Student: The target is a PE domain-containing protein: MSDDIHEYNPISVEREILSTVNELSKGIGTARDAHKSFLEAERAYKRAYARAFMAHKGPQTEKRVAANIVPEVMDAEDQRDALDVAYSYAKDLNKALSSKLDAIRSVGASVRQAYANAGRGEW
The starting minibinder is: SEAARRLIDALISFLEQAARLEDASDESVDSVIDSLEARLRVLKDFPPLSEPERATLRRAGRRVVERA

Predicted starting complex, target first:
């Protein structure tokens, strides 16, 4: 439906653009922080795995299997996987905000043109 | 940042909730994933979880339930 155009004027569009830019700026920081947390969790997982691998005596294939089922290693893997999703989600949020900004800027051009045309049509 | 902390806490809480499940069925784990998604939706402009993200959470949640 065309109801969206009826709800906007040049001032409300500008406010929405500025609000969305602010959200995107915050979203960039969120993704950066989530990435750091994921990398910290990945390092913790790798350290736990290495400890478990070196602790088991046997051929390398047995060491790998034994390390993967150590509770500490499995818990670190779960934490890493959860934070992988947090980072992925934060990136998806930034894509959505960028797409929203593009759409609003397109609407803004149309709204400004409509208001300019209305002002010229009085003669 | 506060938004990052909230997001991370939500994902850690998912692991805690999964640990309380009585079985590792797809329905049980998916219900906890749906609850997580509902929490994320409270934040304006948050997209739904992608299928790869859901698959990762399903695997992690199942591991957690099976250890509990």
């Amino acid at each position: 439906m065309s109801d969206d155009i009826h709800e906007y004027n040049p001032i409300s569009v500008e406010r929405e653009i500025l609000s969305t830019v602010n959200e995107l700026s915050k979203g960039i920081g969120t993704a950066r922080d989530a990435h750091k947390s994921f990398l910290e969790a990945e390092r913790a997982y790798k350290r736990a795995y290495a400890r478990a691998f070196m602790a088991h005596k046997g051929p390398q294939t047995e060491k790998r299997v034994a390390a993967n089922i150590v509770p500490e290693v499995m818990d670190a893997e779960d934490q890493r996987d959860a934070l992988d999703v947090a980072y992925s989600y934060a990136k998806d949020l930034n894509k959505a905000l960028s797409s929203k900004l593009d759409a609003i800027r397109s609407v803004g051009a149309s709204v400004r043109q409509a208001y300019a045309n209305a002002g010229r049509g009085e003669w | 940042s506060e938004a990052a902390r909230r997001l991370i806490d939500a994902l850690i809480s998912f692991l805690e909730q999964a640990a309380r499940l009585e079985d590792a069925s797809d329905e049980s784990v998916d219900s906890v994933i749906d609850s997580l998604e509902a929490r994320l939706r409270v934040l304006k402009d948050f997209p739904p979880l992608s299928e790869p993200e859901r698959a990762t959470l399903r695997r992690a949640g199942r591991r957690v339930v099976e250890r509990a």

Tutor: Every structure and outcome here comes from computational prediction, and none from an assay.

Student: The binder's L15, in helix 1, rests against the target's D78, Q79 and A82. Following L15→S, how does binding compare with the starting parent?

Tutor: It is predicted to bind far worse, with no reliable placement on the target. Small, polar serine probably cannot fill the space leucine covers.

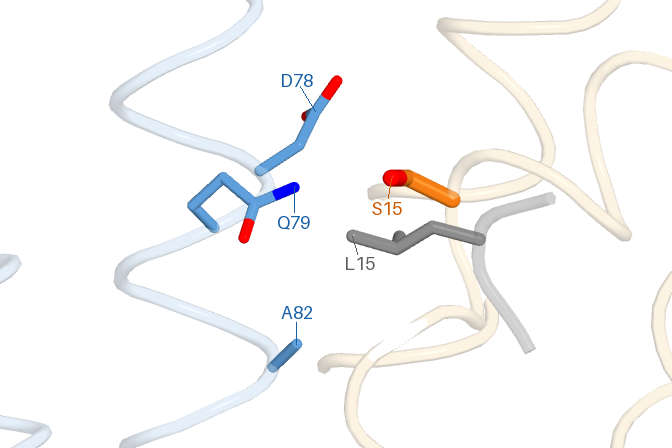
L15→S overlaid on the parent's pose near D78, Q79 and A82, with the old side chain gray, the new one orange and target residues blue. Dashes in these pictures mark polar contacts in a single prediction; the description keeps to bonds found in a majority of the models.

Student: Loop residue L49 touches the target's Y89. If we swap in L49→P, does the binder hold on any differently?

Tutor: Yes, its modelled hold is far weaker, and its position becomes uncertain. Proline may force the loop out of shape.

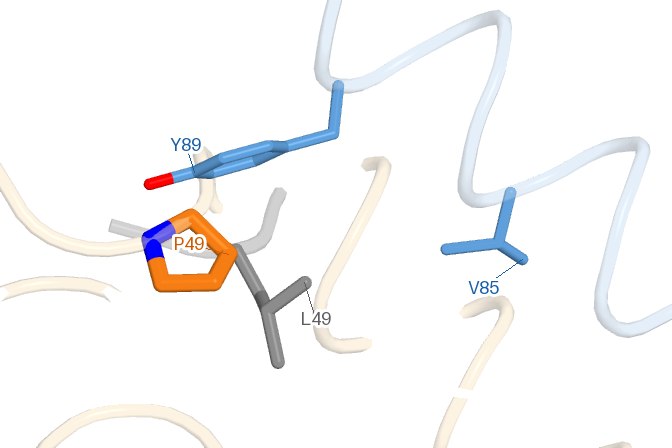
L49→P beside the target's V85 and Y89.

Student: L57, in helix 3, meets the target's V85. Claim: L57→F and the parent bind about equally. True or false?

Tutor: False; predicted binding is far worse. No dependable complex emerges, perhaps because the rigid ring is too bulky for this spot.

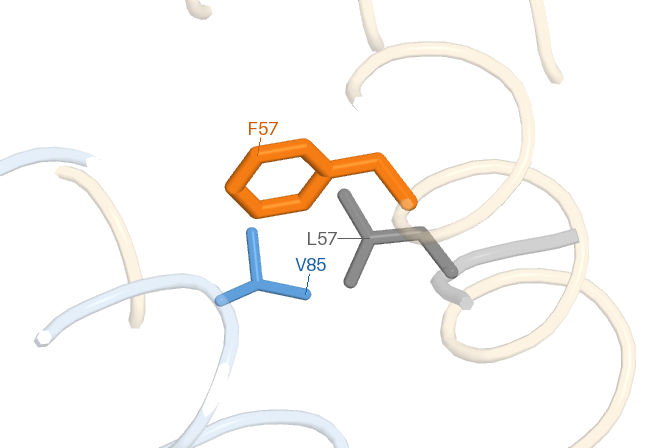
L57→F beside the target's V85.

Student: A4, in helix 1, lies against the target's T30 and D33. Should A4→K go into affinity maturation?

Tutor: No; it is predicted to undermine binding severely. Lysine touches the same pair, but despite some new contacts elsewhere, the binder's S1 loses its hydrogen bonding to D33. The longer side chain may displace the binder's tip.

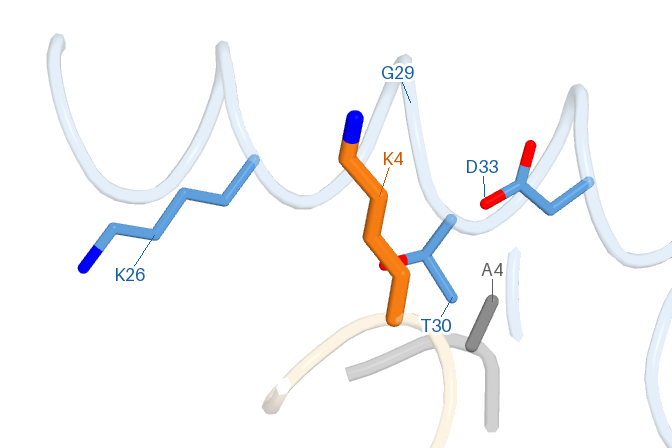
A4→K among the target's K26, G29, T30 and D33.

Student: Loop residue D45 forms a salt bridge with the target's K100. How does D45→V compare with the parent?

Tutor: Computed binding is worse. Valine only grazes the target's L93 and A96. Even with the binder's L7 now reaching Y89 on the target, that apparently fails to repay the lost bridge.

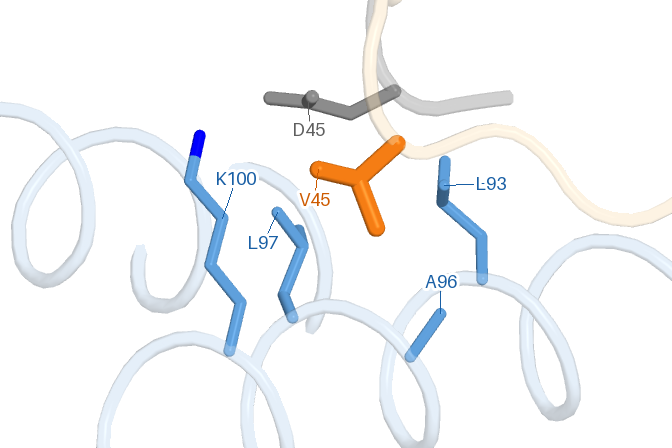
D45→V near the target's L93, A96, L97 and K100.

Student: R63, in helix 3, forms salt bridges with the target's E77, D78 and D81. Does R63→M change the binder's hold?

Tutor: Yes, it loses much of its predicted hold and has no clear docking position. Methionine is long but neutral, so it presumably cannot satisfy this acidic cluster.

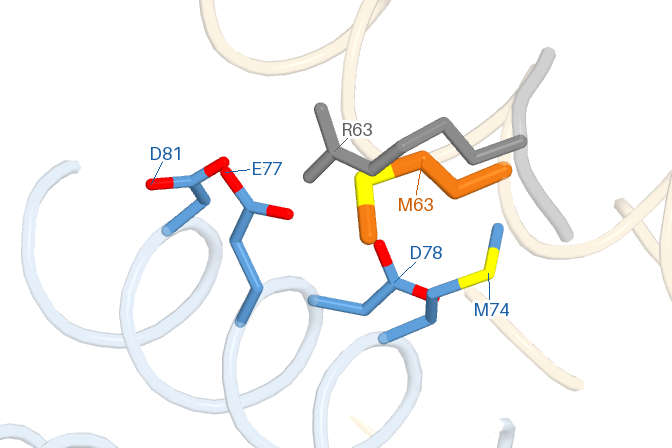
R63→M overlaid on the parent's pose by the target's M74, E77, D78 and D81.

Student: A turn further along, R67 touches the target's M74 and pairs with its D75 and D78. Is it true that R67→I binds about as well as the parent?

Tutor: No; it is expected to bind far worse. The complex becomes uncertain, plausibly because isoleucine offers those aspartates no positive charge.

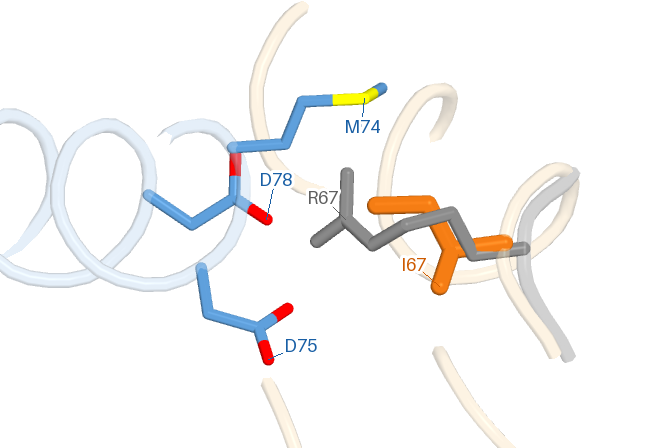
R67→I overlaid on the parent's pose by the target's M74, D75 and D78.

Student: Loop residue P48 only brushes the target's Y89. Does P48→W belong in affinity maturation?

Tutor: No; modelled binding falls sharply, and no convincing arrangement appears. So slight a contact doesn't explain that, though proline may shape the loop, or tryptophan may crowd it.

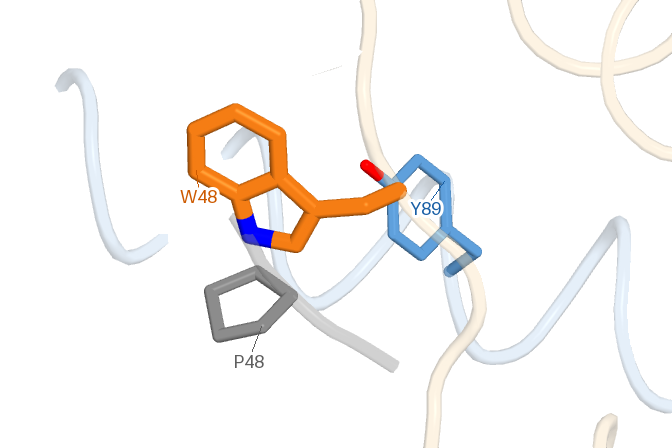
P48→W overlaid on the parent's pose by the target's Y89.

Student: R67→Q puts a polar amide in place of the arginine bridging the target's D75 and D78. How does this design compare?

Tutor: It is predicted to bind far worse than the parent, again without a trustworthy pose. Glutamine can donate hydrogen bonds, so polarity alone seems insufficient without arginine's charge and reach.

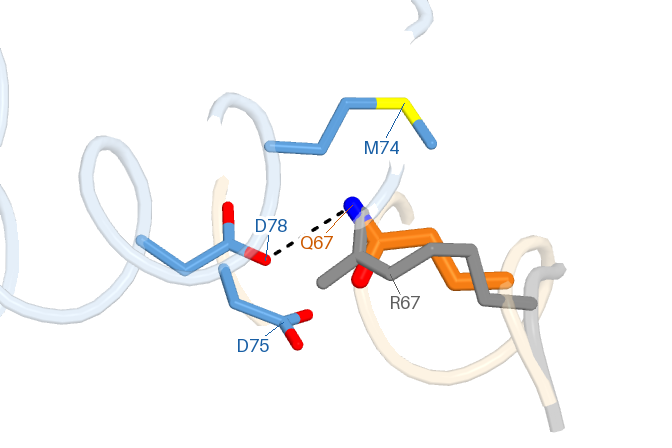
R67→Q near the target's M74, D75 and D78.

Student: V64, in helix 3, sits against the target's D78. With V64→R, does the binder hold on differently?

Tutor: Yes, its computed hold weakens. Arginine keeps that contact and adds salt bridges to the target's D75 and D78, so the contacts don't explain the loss. It might compete with the binder's R63 and R67.

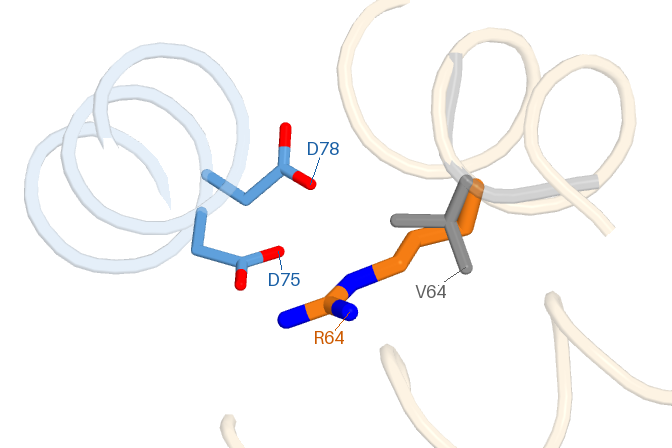
V64→R beside the target's D75 and D78.

Student: Take R67 and its target partners M74, D75 and D78 again. Claim: R67→P matches the parent. True or false?

Tutor: False; predicted binding is far worse, and the binder cannot be placed reliably. Like isoleucine and glutamine, proline removes the charge, the likely common cause. It may also disrupt the helix end.

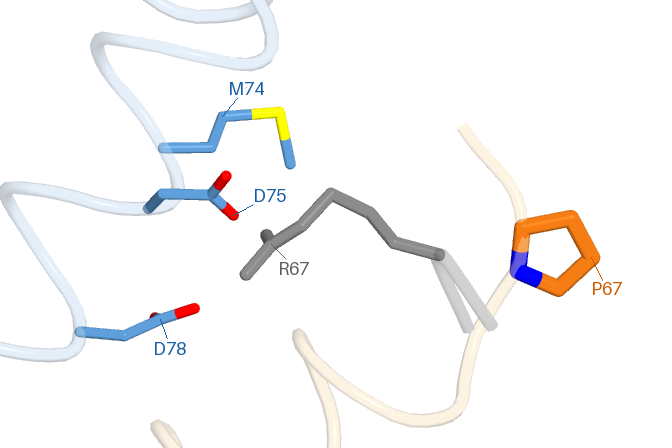
R67→P overlaid on the parent's pose by the target's M74, D75 and D78.

Student: I12, in helix 1, scarcely reaches the target's Q79. Should I12→L go into affinity maturation?

Tutor: Yes; it is predicted to boost binding, and this design becomes the parent. Leucine settles against the target's Q79 and L83, perhaps because branching further from the backbone fits better and favors a helix. Helix 3 contacts shift too: the binder's R59 takes over from R63 in pairing with the target's D81.

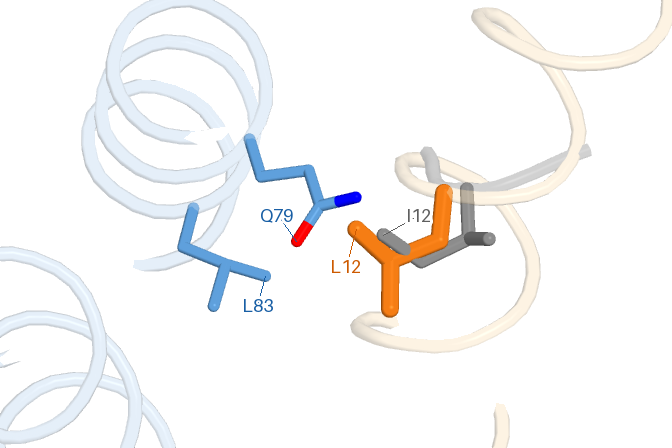
I12→L beside the target's Q79 and L83.

Student: R63 now forms salt bridges with the target's E77 and D78 and a hydrogen bond to its M74 backbone. Following R63→Q, how does binding compare?

Tutor: It is modelled as worse than the new parent's. Glutamine keeps the backbone bond but trades the salt bridges for hydrogen bonds. As with methionine, the missing charge is the probable cost.

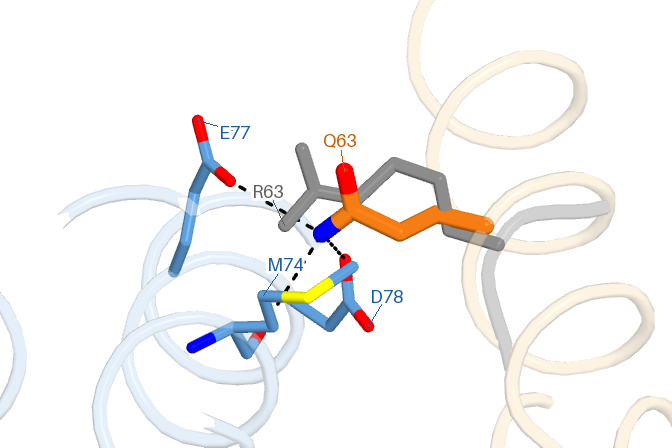
R63→Q near the target's M74, E77 and D78.

Student: The new L12 leans on the target's Q79 and L83. Does L12→Y alter the hold?

Tutor: Yes, the predicted hold loosens. Tyrosine keeps Q79 but loses L83, and the binder's L15 slips off Q79. The large ring probably fits this surface less neatly.

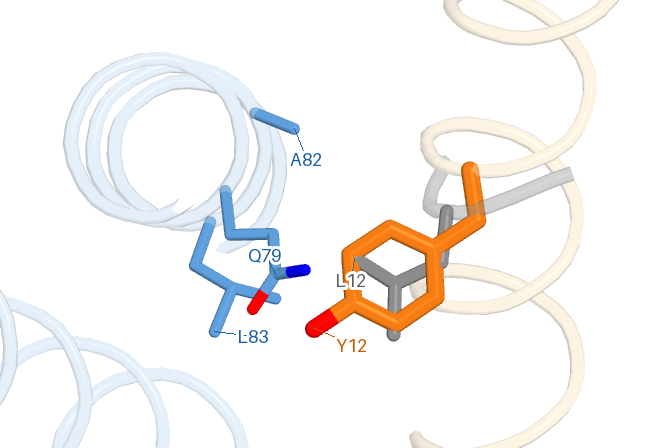
L12→Y near the target's Q79, A82 and L83.

Student: In this parent, I8 of helix 1 contacts the target's S37 and L83. True or false: I8→H leaves binding about the same?

Tutor: False; computed binding is worse. Histidine retains only L83, and its flat, polar ring is likely a poorer partner for that leucine.

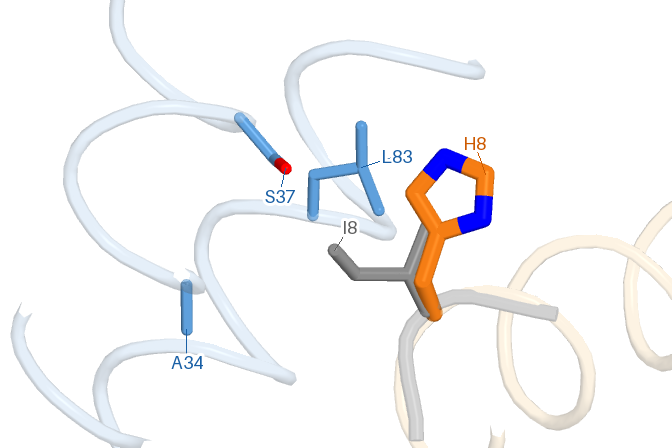
I8→H near the target's A34, S37 and L83.

Student: Back at L12, against the target's Q79 and L83, is L12→P worth taking into maturation?

Tutor: No; it is expected to damage binding badly. Proline makes no consistent target contact, and the binder's A4 leaves the target's T30 and D33 for A90. That suggests proline distorts helix 1 and shifts its seating.

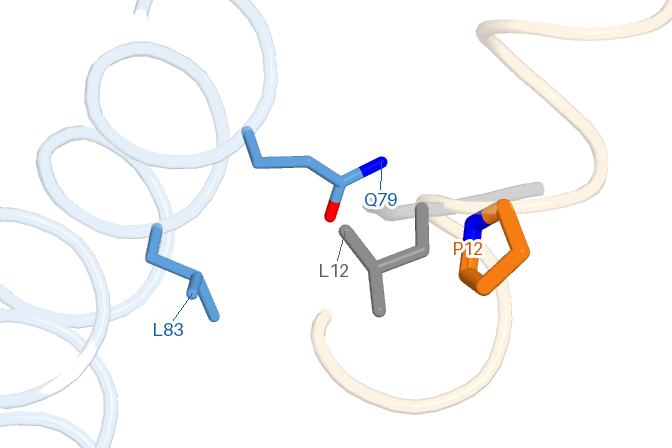
L12→P beside the target's Q79 and L83.

Student: K44, in helix 2, forms a salt bridge with the target's E23. How does K44→F compare with the parent?

Tutor: It is predicted to bind better, and is carried forward alongside I12→L. Phenylalanine lies against the target's Y89 and L93, while the binder's F46 gains the target's L97. Covering this hydrophobic patch seems to outweigh losing the bridge and some packing elsewhere, including the binder's L49 against Y89.

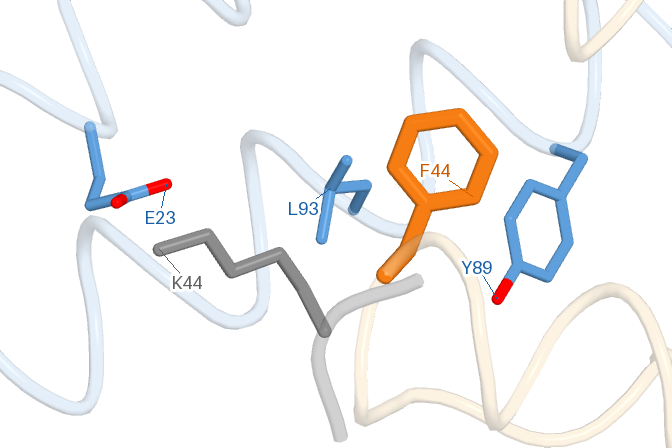
K44→F with the target's E23, Y89 and L93.

Student: E53, in helix 3, touches the target's V85, hydrogen-bonds to its S88 and Y89 backbone, and sits near its similarly charged D92. Does E53→Q change the hold?

Tutor: Not really; the predicted hold is about the same, so the parent stays. Glutamine hydrogen-bonds to S88 and D92 but loses the backbone bond. That loss may offset the relief from repulsion.

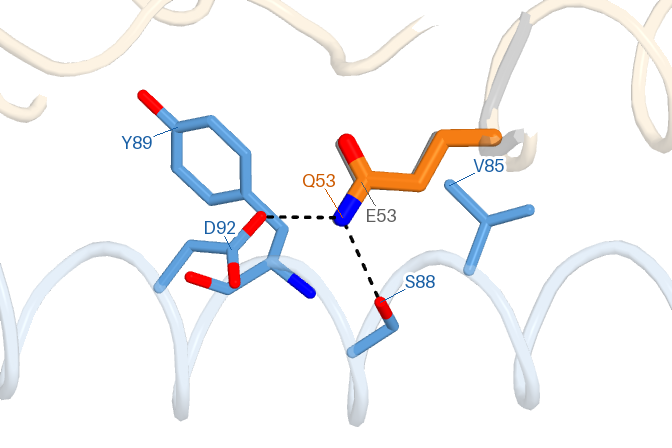
E53→Q among the target's V85, S88, Y89 and D92.

Student: Which design ranks highest overall?

Tutor: I12→L/K44→F, which is predicted to bind far better than the start: SEAARRLIDALLSFLEQAARLEDASDESVDSVIDSLEARLRVLFDFPPLSEPERATLRRAGRRVVERA

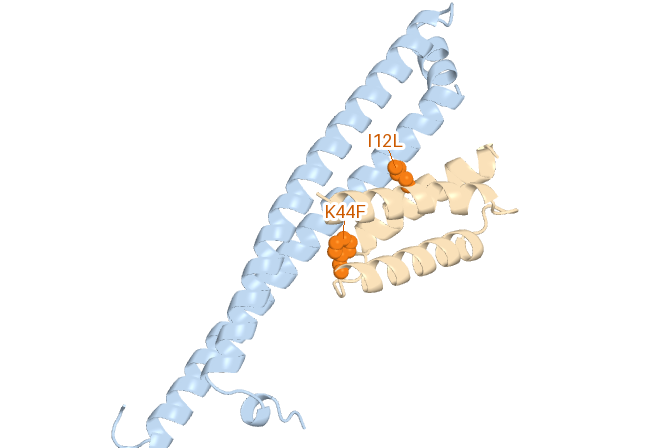
The whole final complex, target pale blue and binder pale orange, with the I12→L/K44→F side chains as orange spheres.

Student: What does this target want from a binder?

Tutor: The predictions favor a close-fitting hydrophobic face. The binder's I8, L12, L15 and L57 supply aliphatic side chains against the target's A82, L83 and V85, and an aromatic ring at binder position 44 suits the target's Y89 and L93. The binder's L7, L11, L40, F46 and P47 also line the interface, though no mutation tests them.

At the target's acidic stretch from D75 to D81, the predictions favor arginine at binder positions 63 and 67. Elsewhere on the binder they prefer small alanine at 4 and aspartate over valine at 45, while 53 accepts glutamate or glutamine.

They disfavor neutralizing either arginine, adding another at 64, shrinking L15 to serine, and placing the tested aromatic rings at 8, 12, 48 or 57. Proline is best kept at 48 and avoided at 12, 49 and 67.